A minibinder against a DUF952 domain-containing protein

The starting design is an 83-residue minibinder that rests its second and third helices against a short helix of the target, a DUF952 domain-containing protein, and the loops beside it.

Target sequence: MALIFHLTYKDAWEAAKPTGEYAAPSLVEEGFIHCSKDIPQLLKVSARLYPGDANLLVLDVDLDKLNSPIKEEPSRSGEIYPHIYGMLNADAVVRERVLKVDADGQHFLEV

Starting design: NMAKLERFFSKKAVRLMDRSLKRQIRRNAGEDPEAVKARSIRILLAMFPVPPSDQAAVVEALGDLFDAALEEYEASGGSARFQ

Predicted structure:
Amino acid sequence: MALIFHLTYKDAWEAAKPTGEYAAPSLVEEGFIHCSKDIPQLLKVSARLYPGDANLLVLDVDLDKLNSPIKEEPSRSGEIYPHIYGMLNADAVVRERVLKVDADGQHFLEV
Amino acid sequence: NMAKLERFFSKKAVRLMDRSLKRQIRRNAGEDPEAVKARSIRILLAMFPVPPSDQAAVVEALGDLFDAALEEYEASGGSARFQ
């Protein structure tokens, strides 16, 4: 099972889930949904963009179930990130995990 | 038509919608335009929800905006054909 990971707010995902598909603001603003190739990459994004934010959720996206195309594209730093060019169909999300915050304000995932 | 949408949304939001529709047209130029239109409107309604009573008017206005953007794209495609 090939996976990519999307960082979102819990309320945004809960609102999208019953409709069967999810959009992020970047889909309108940039034309794609930002994802991470692995958890270490996702944690860099969460630390940079959402330091200490306790309202975050990590979605495991199964590439075999995803209806929209992906492209692997460089960020400004040159690191390659997967981008979803379209809406994320909800049935491609095979796991959702709360991104926890430790006593020092750092994000982590349990197991 | 952007003016129709400004009855429901800020000018900033409408400019964002216009740019989004143009991007979808460019990126999906080989696909059936009606399919691109429907998908583009669905994306915008997901990010800019409206009360049910406004939905038909907003969908019509987004469709008009898409049609204008598509016409503009097709006209500019003539200049790409000269290169």

Binder L16, S20, L44 and M47 surround target V28. L16 also lies against target E29, and M47 extends over target A23, A24 and P25. Binder I43 packs against target L27 and M87. Binder R23 hydrogen bonds to the backbone of target V28 and E29 and leans on E30, while binder R27 bonds to the backbone of target E30 and G31 and leans on Y85. Binder R42 forms a salt bridge with target E21.

All structures and effects described here come from computation, not experiment. Substitutions are always in the binder, and each mutant is made from and compared with the working design, the best one up to that point.

The S20L mutant is predicted to bind much less strongly than the starting design. Serine at this helix 2 position sits directly against target V28, whereas the leucine mutant has no reliably modelled binding arrangement. Leucine is a natural partner for valine, but there may be no room for its extra bulk here.

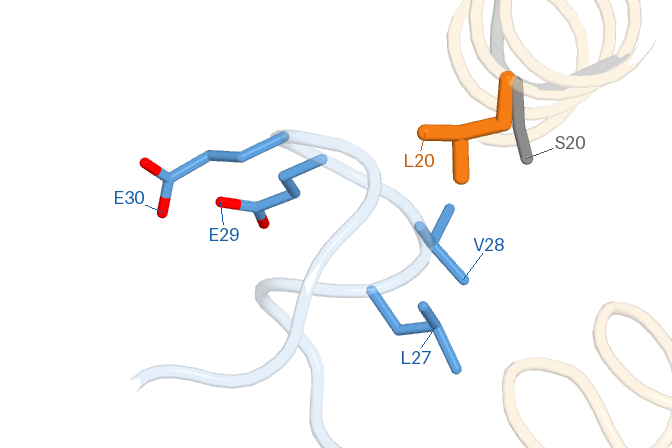
S20L laid onto the earlier pose near target L27, V28, E29 and E30, with the old side chain gray, the new one orange and target residues blue. Only one of the repeated predictions is pictured each time, with dashes for its possible hydrogen bonds; the text counts only contacts that most of the models share.

When F48N is introduced, the predicted complex is much weaker. F48, in the loop after helix 3, only grazes target V28, and with asparagine the binder cannot be placed with confidence. The lost contact is small, so the aromatic ring may also help to support the binder's own structure.

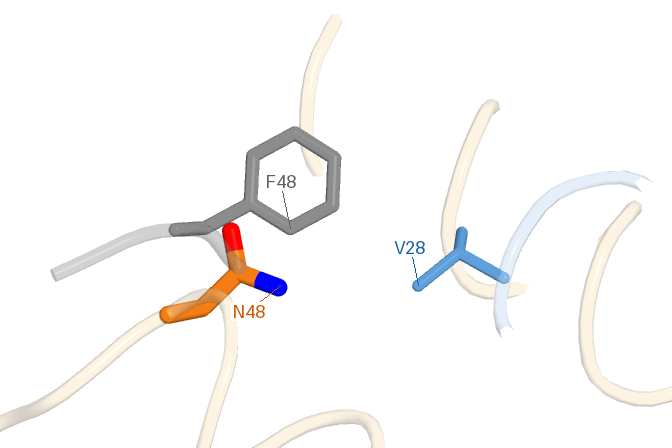
F48N beside target V28.

With L16Y, the complex is predicted to form less readily. The helix 2 leucine packs against target V28 and E29, while the position of the tyrosine mutant on the target is uncertain. A long, rigid ring with a hydroxyl at its tip may fit this spot less well than leucine does.

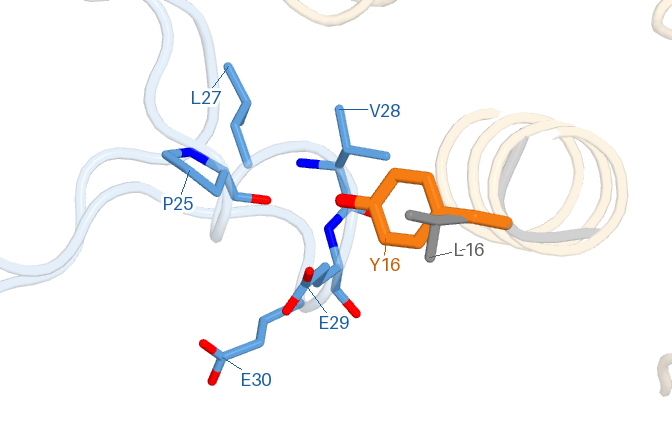
L16Y laid onto the earlier pose near target P25, V28 and E29.

The L16F mutant is expected to bind about as strongly as the working design. Phenylalanine gives up leucine's packing and only brushes target P25 and E29. Binder R23 loses its backbone hydrogen bonds and its contact with target E30, packing against E29 instead, and binder R27 picks up bonds to the backbone of target V28 and E29. This rearrangement may offset the lost packing, but it brings no clear gain, and L16 stays.

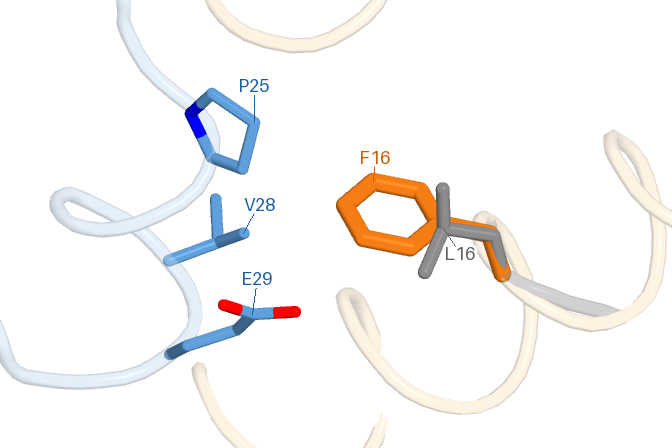
L16F near target P25, V28 and E29, with the old binder laid onto the new pose.

Introducing S20Q+R27K makes the modelled complex much weaker. The serine against target V28 and the arginine reaching target E30, G31 and Y85 are both replaced, and no dependable pose remains. Crowding at position 20 would agree with S20L, but the effect of the lysine cannot be separated from that of the glutamine.

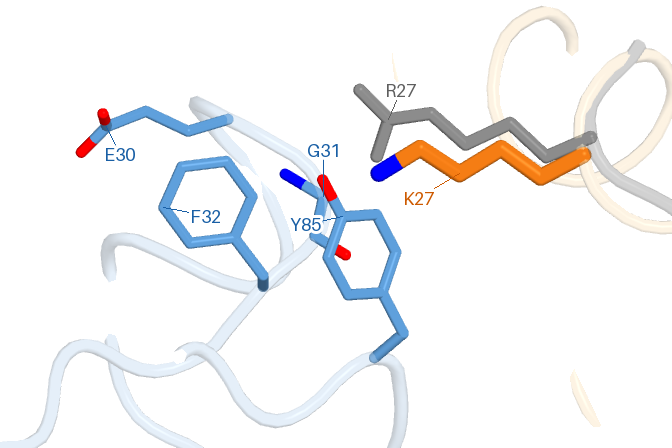
R27K from the S20Q+R27K mutant, laid onto the earlier pose near target E30, G31, F32 and Y85.

Upon R27Q, the complex is predicted to form much more readily. Glutamine keeps this helix 2 position packed against target Y85, although arginine's hydrogen bonds to the backbone of target E30 and G31 disappear. The contacts alone do not explain the gain. A shorter, neutral side chain may be easier to accommodate, or may ease repulsion on a helix rich in positive charge. R27Q enters the working design.

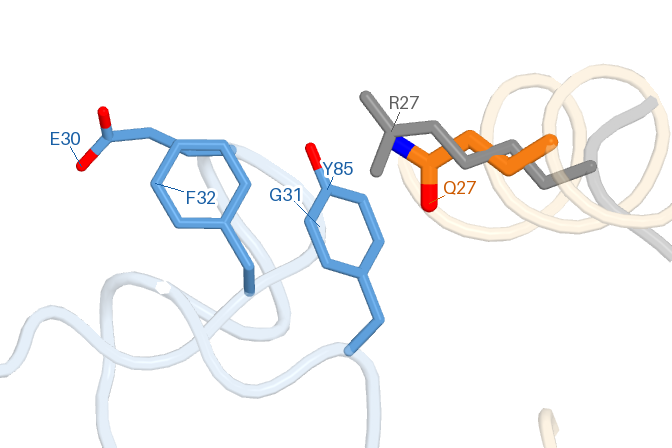
R27Q near target E30, G31, F32 and Y85.

Made in this new background, the L16F mutant is predicted to bind much less strongly than the working design. Leucine here touches target V28 and E29 only lightly, yet with phenylalanine the binder has no convincing placement. The earlier tolerance may have depended on R27 taking over backbone bonds from R23, which the shorter glutamine might not manage. A substitution that is neutral in one background can be costly in another.

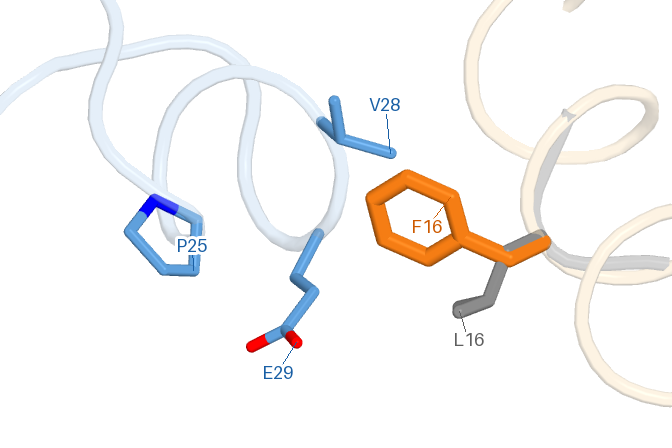
L16F in the R27Q background, laid onto the earlier pose near target P25, V28 and E29.

When A13D is introduced, the computed complex is tighter. Neither alanine nor aspartate at this helix 2 position makes a lasting contact with the target, so any explanation is indirect. A negative charge close to binder K11, K12 and R15 could help to steady the helix. The working design now carries A13D+R27Q.

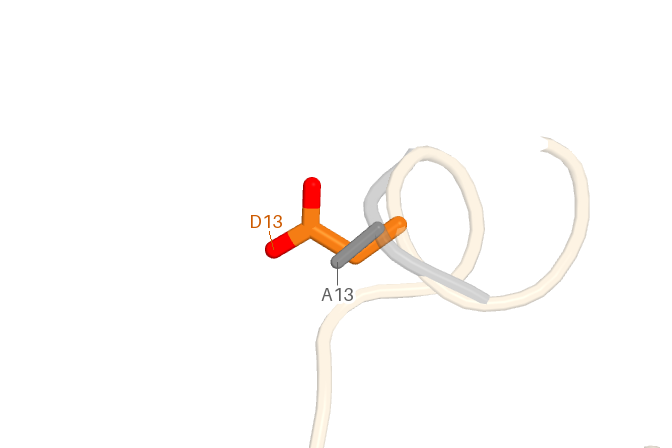
A13D, with no target residue close enough to be drawn.

With F48H, the complex is expected to form less readily. In the working design, F48 packs against target V28, and histidine makes no consistent contact in its place. Together with F48N, this suggests that the loop position needs a large nonpolar side chain, and that a smaller, polar ring is not enough.

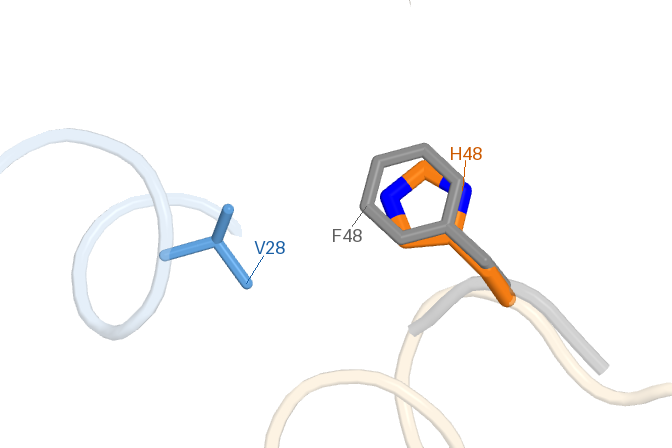
F48H beside target V28.

The Q24R mutant has much weaker predicted binding than the working design. Glutamine, on helix 2, just reaches target L27 and G31, whereas arginine hydrogen bonds to the backbone of both. Binder S20 and Q27 also gain bonds, to the backbone of target V28 and E30 respectively. These contacts do not account for the loss, though confining a long, charged side chain may cost more than its bonds return.

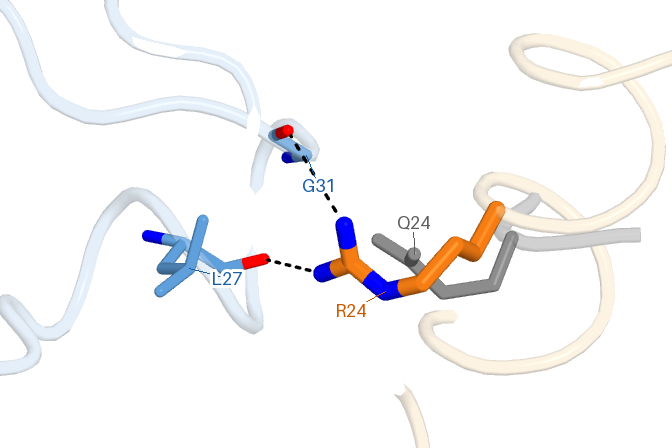
Q24R near target L27 and G31.

When Q24N is introduced, the predicted complex is much weaker. Asparagine keeps the amide but is one carbon shorter, and of glutamine's light contacts with target L27 and G31, only the latter survives. Binder Q27 also comes away from target Y85. Since both a longer and a shorter replacement fare badly, glutamine's particular reach appears to suit this position.

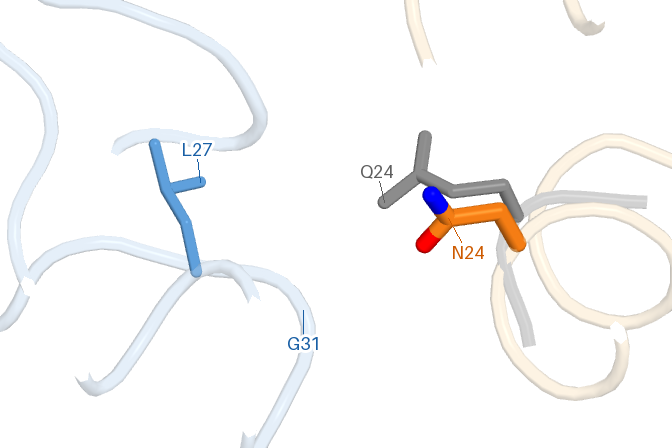
Q24N near target L27 and G31.

Upon A46W, the modelled complex forms much less readily. The helix 3 alanine lightly touches target A23 and M87, and the tryptophan mutant gives no trustworthy pose. The gap between the proteins is probably too narrow here for such a large ring system.

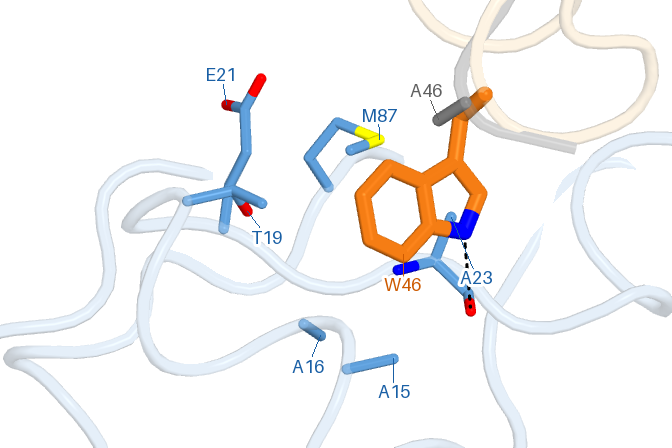
A46W near target A15, A16, T19, E21, A23 and M87.

The L16I+R23G mutant is predicted to bind far less strongly than the working design. Where leucine packs against target V28 and E29, isoleucine only skims V28. Glycine loses arginine's hydrogen bond to the backbone of target E29 and its packing against E30, and a new bond from binder S20 to the backbone of target V28 does not compensate. Glycine may also loosen helix 2. Both positions lose contacts, so the cost cannot be assigned to either alone.

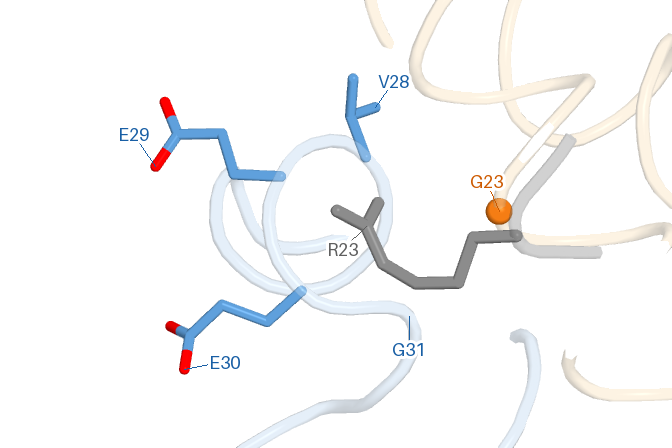
R23G from the L16I+R23G mutant, near target V28, E29, E30 and G31.

Introducing I43F gives a much weaker complex in the prediction. Isoleucine on helix 3 fits against the nonpolar side chains of target L27 and M87, while the phenylalanine mutant cannot be positioned reliably. Both residues are hydrophobic, so the likely difficulty is the size and flat shape of the ring.

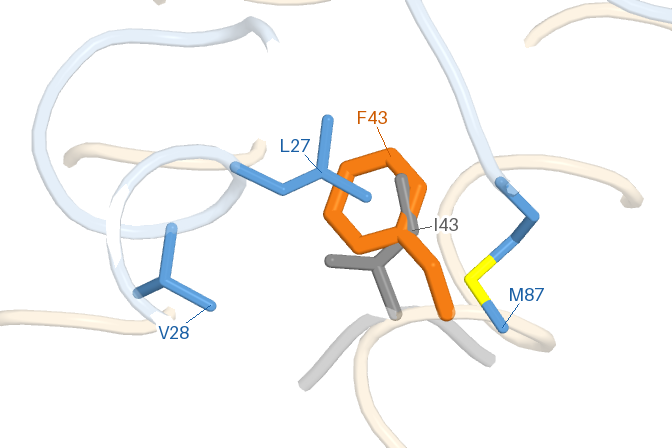
I43F near target L27, V28 and M87.

With R42H+A46G, the complex is computed to form much less readily. These helix 3 positions supply the salt bridge to target E21 and a light contact with target A23 and M87, and the mutant's pose is uncertain. Histidine is shorter than arginine and mostly uncharged at neutral pH, while glycine tends to destabilize helices. Either could contribute.

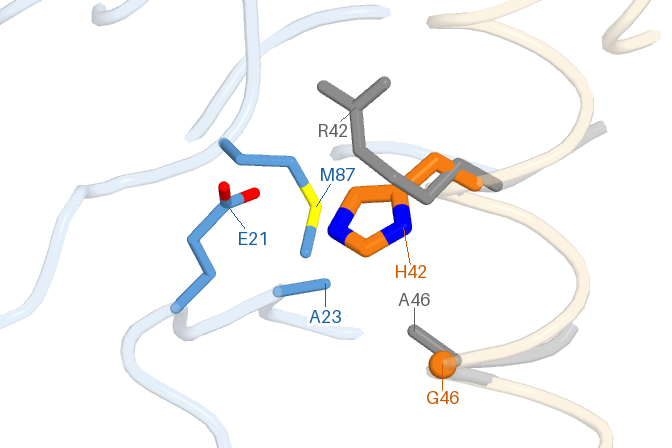
R42H+A46G near target E21, A23 and M87.

The A46E mutant is expected to bind much less strongly than the working design. Glutamate packs against target A23, which alanine barely reaches, but it also brings a negative charge close to target E21. Repulsion or crowding could outweigh the closer contact. Taken with A46W and the glycine-containing double mutant, this points to a small side chain that favors a helix.

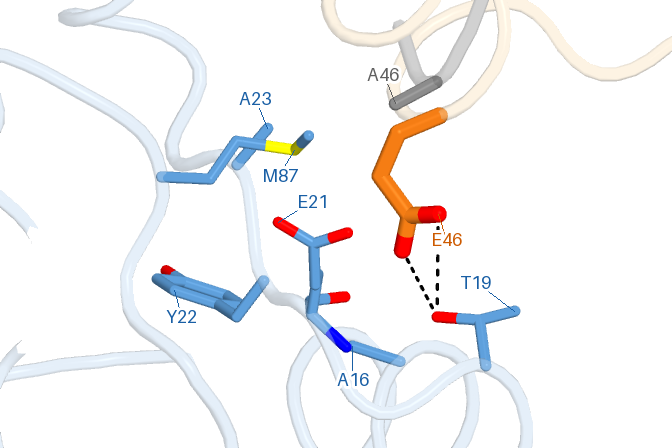
A46E near target A16, T19, E21, Y22, A23 and M87.

When L44A+F48L is introduced, the modelled complex is far weaker. Both original residues pack against target V28, one from helix 3 and one from the following loop, and no credible pose is found once they shrink. The pair probably leaves a gap in the nonpolar cover around that valine, although the share of each substitution is unknown.

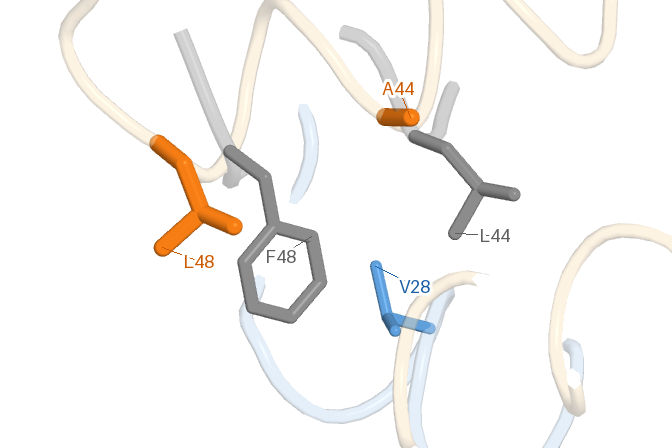
L44A+F48L beside target V28.

Upon R39Q+M47V, the complex is predicted to form more readily. Both positions lie on helix 3, and neither arginine nor glutamine at 39 holds a contact with the target. Methionine at 47 spreads over target A23, A24, P25 and V28, whereas valine packs only against V28. The reduced contact does not explain the improvement. A less flexible side chain or a lower positive charge might help, but neither substitution is tried alone. Both are carried forward.

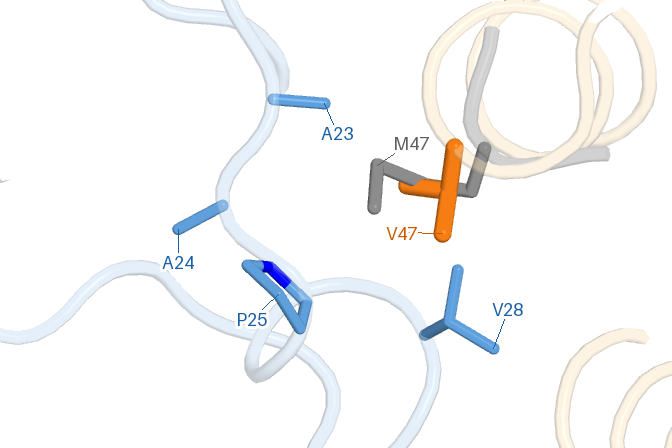
M47V from the R39Q+M47V mutant, near target A23, A24, P25 and V28.

The best design overall is A13D+R27Q+R39Q+M47V. It is predicted to bind much more strongly than the starting design, and its interface is modelled with confidence. In this model, binder Q27 packs against target G31 and Y85 and also hydrogen bonds to the G31 backbone.

Final design: NMAKLERFFSKKDVRLMDRSLKRQIRQNAGEDPEAVKAQSIRILLAVFPVPPSDQAAVVEALGDLFDAALEEYEASGGSARFQ

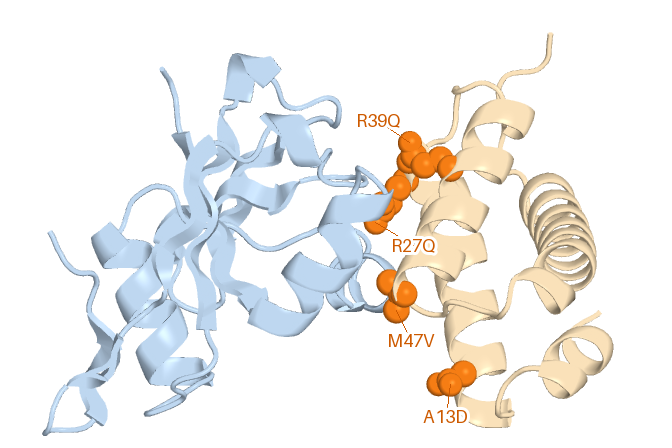
The whole final complex, with the target pale blue, the binder pale orange and the side chains that differ from the start as orange spheres.

The predictions favor a binder that fits closely around target V28, with leucine at binder positions 16 and 44, a small serine at 20, a nonpolar residue such as valine at 47, and phenylalanine at 48. Beside this cluster, they favor isoleucine at 43 against target L27 and M87, and alanine at 46. The polar part of the interface retains R23 against the backbone of target V28 and E29, and R42 paired with target E21, although each arginine is replaced only in a double mutant. Neutral glutamines are preferred at 24 and 27, near target G31. Away from the contacts, aspartate at 13 is favored, as is glutamine at 39 in combination with V47.

The changes to avoid, by these predictions, are added bulk at binder positions 20, 43 and 46, aromatic rings at 16, polar residues at 48, a longer or shorter side chain at 24, and a negative charge at 46 near target E21. Extra hydrogen bonds or broader packing do not by themselves improve predicted binding at this site, which appears to reward side chains of closely matched size and shape.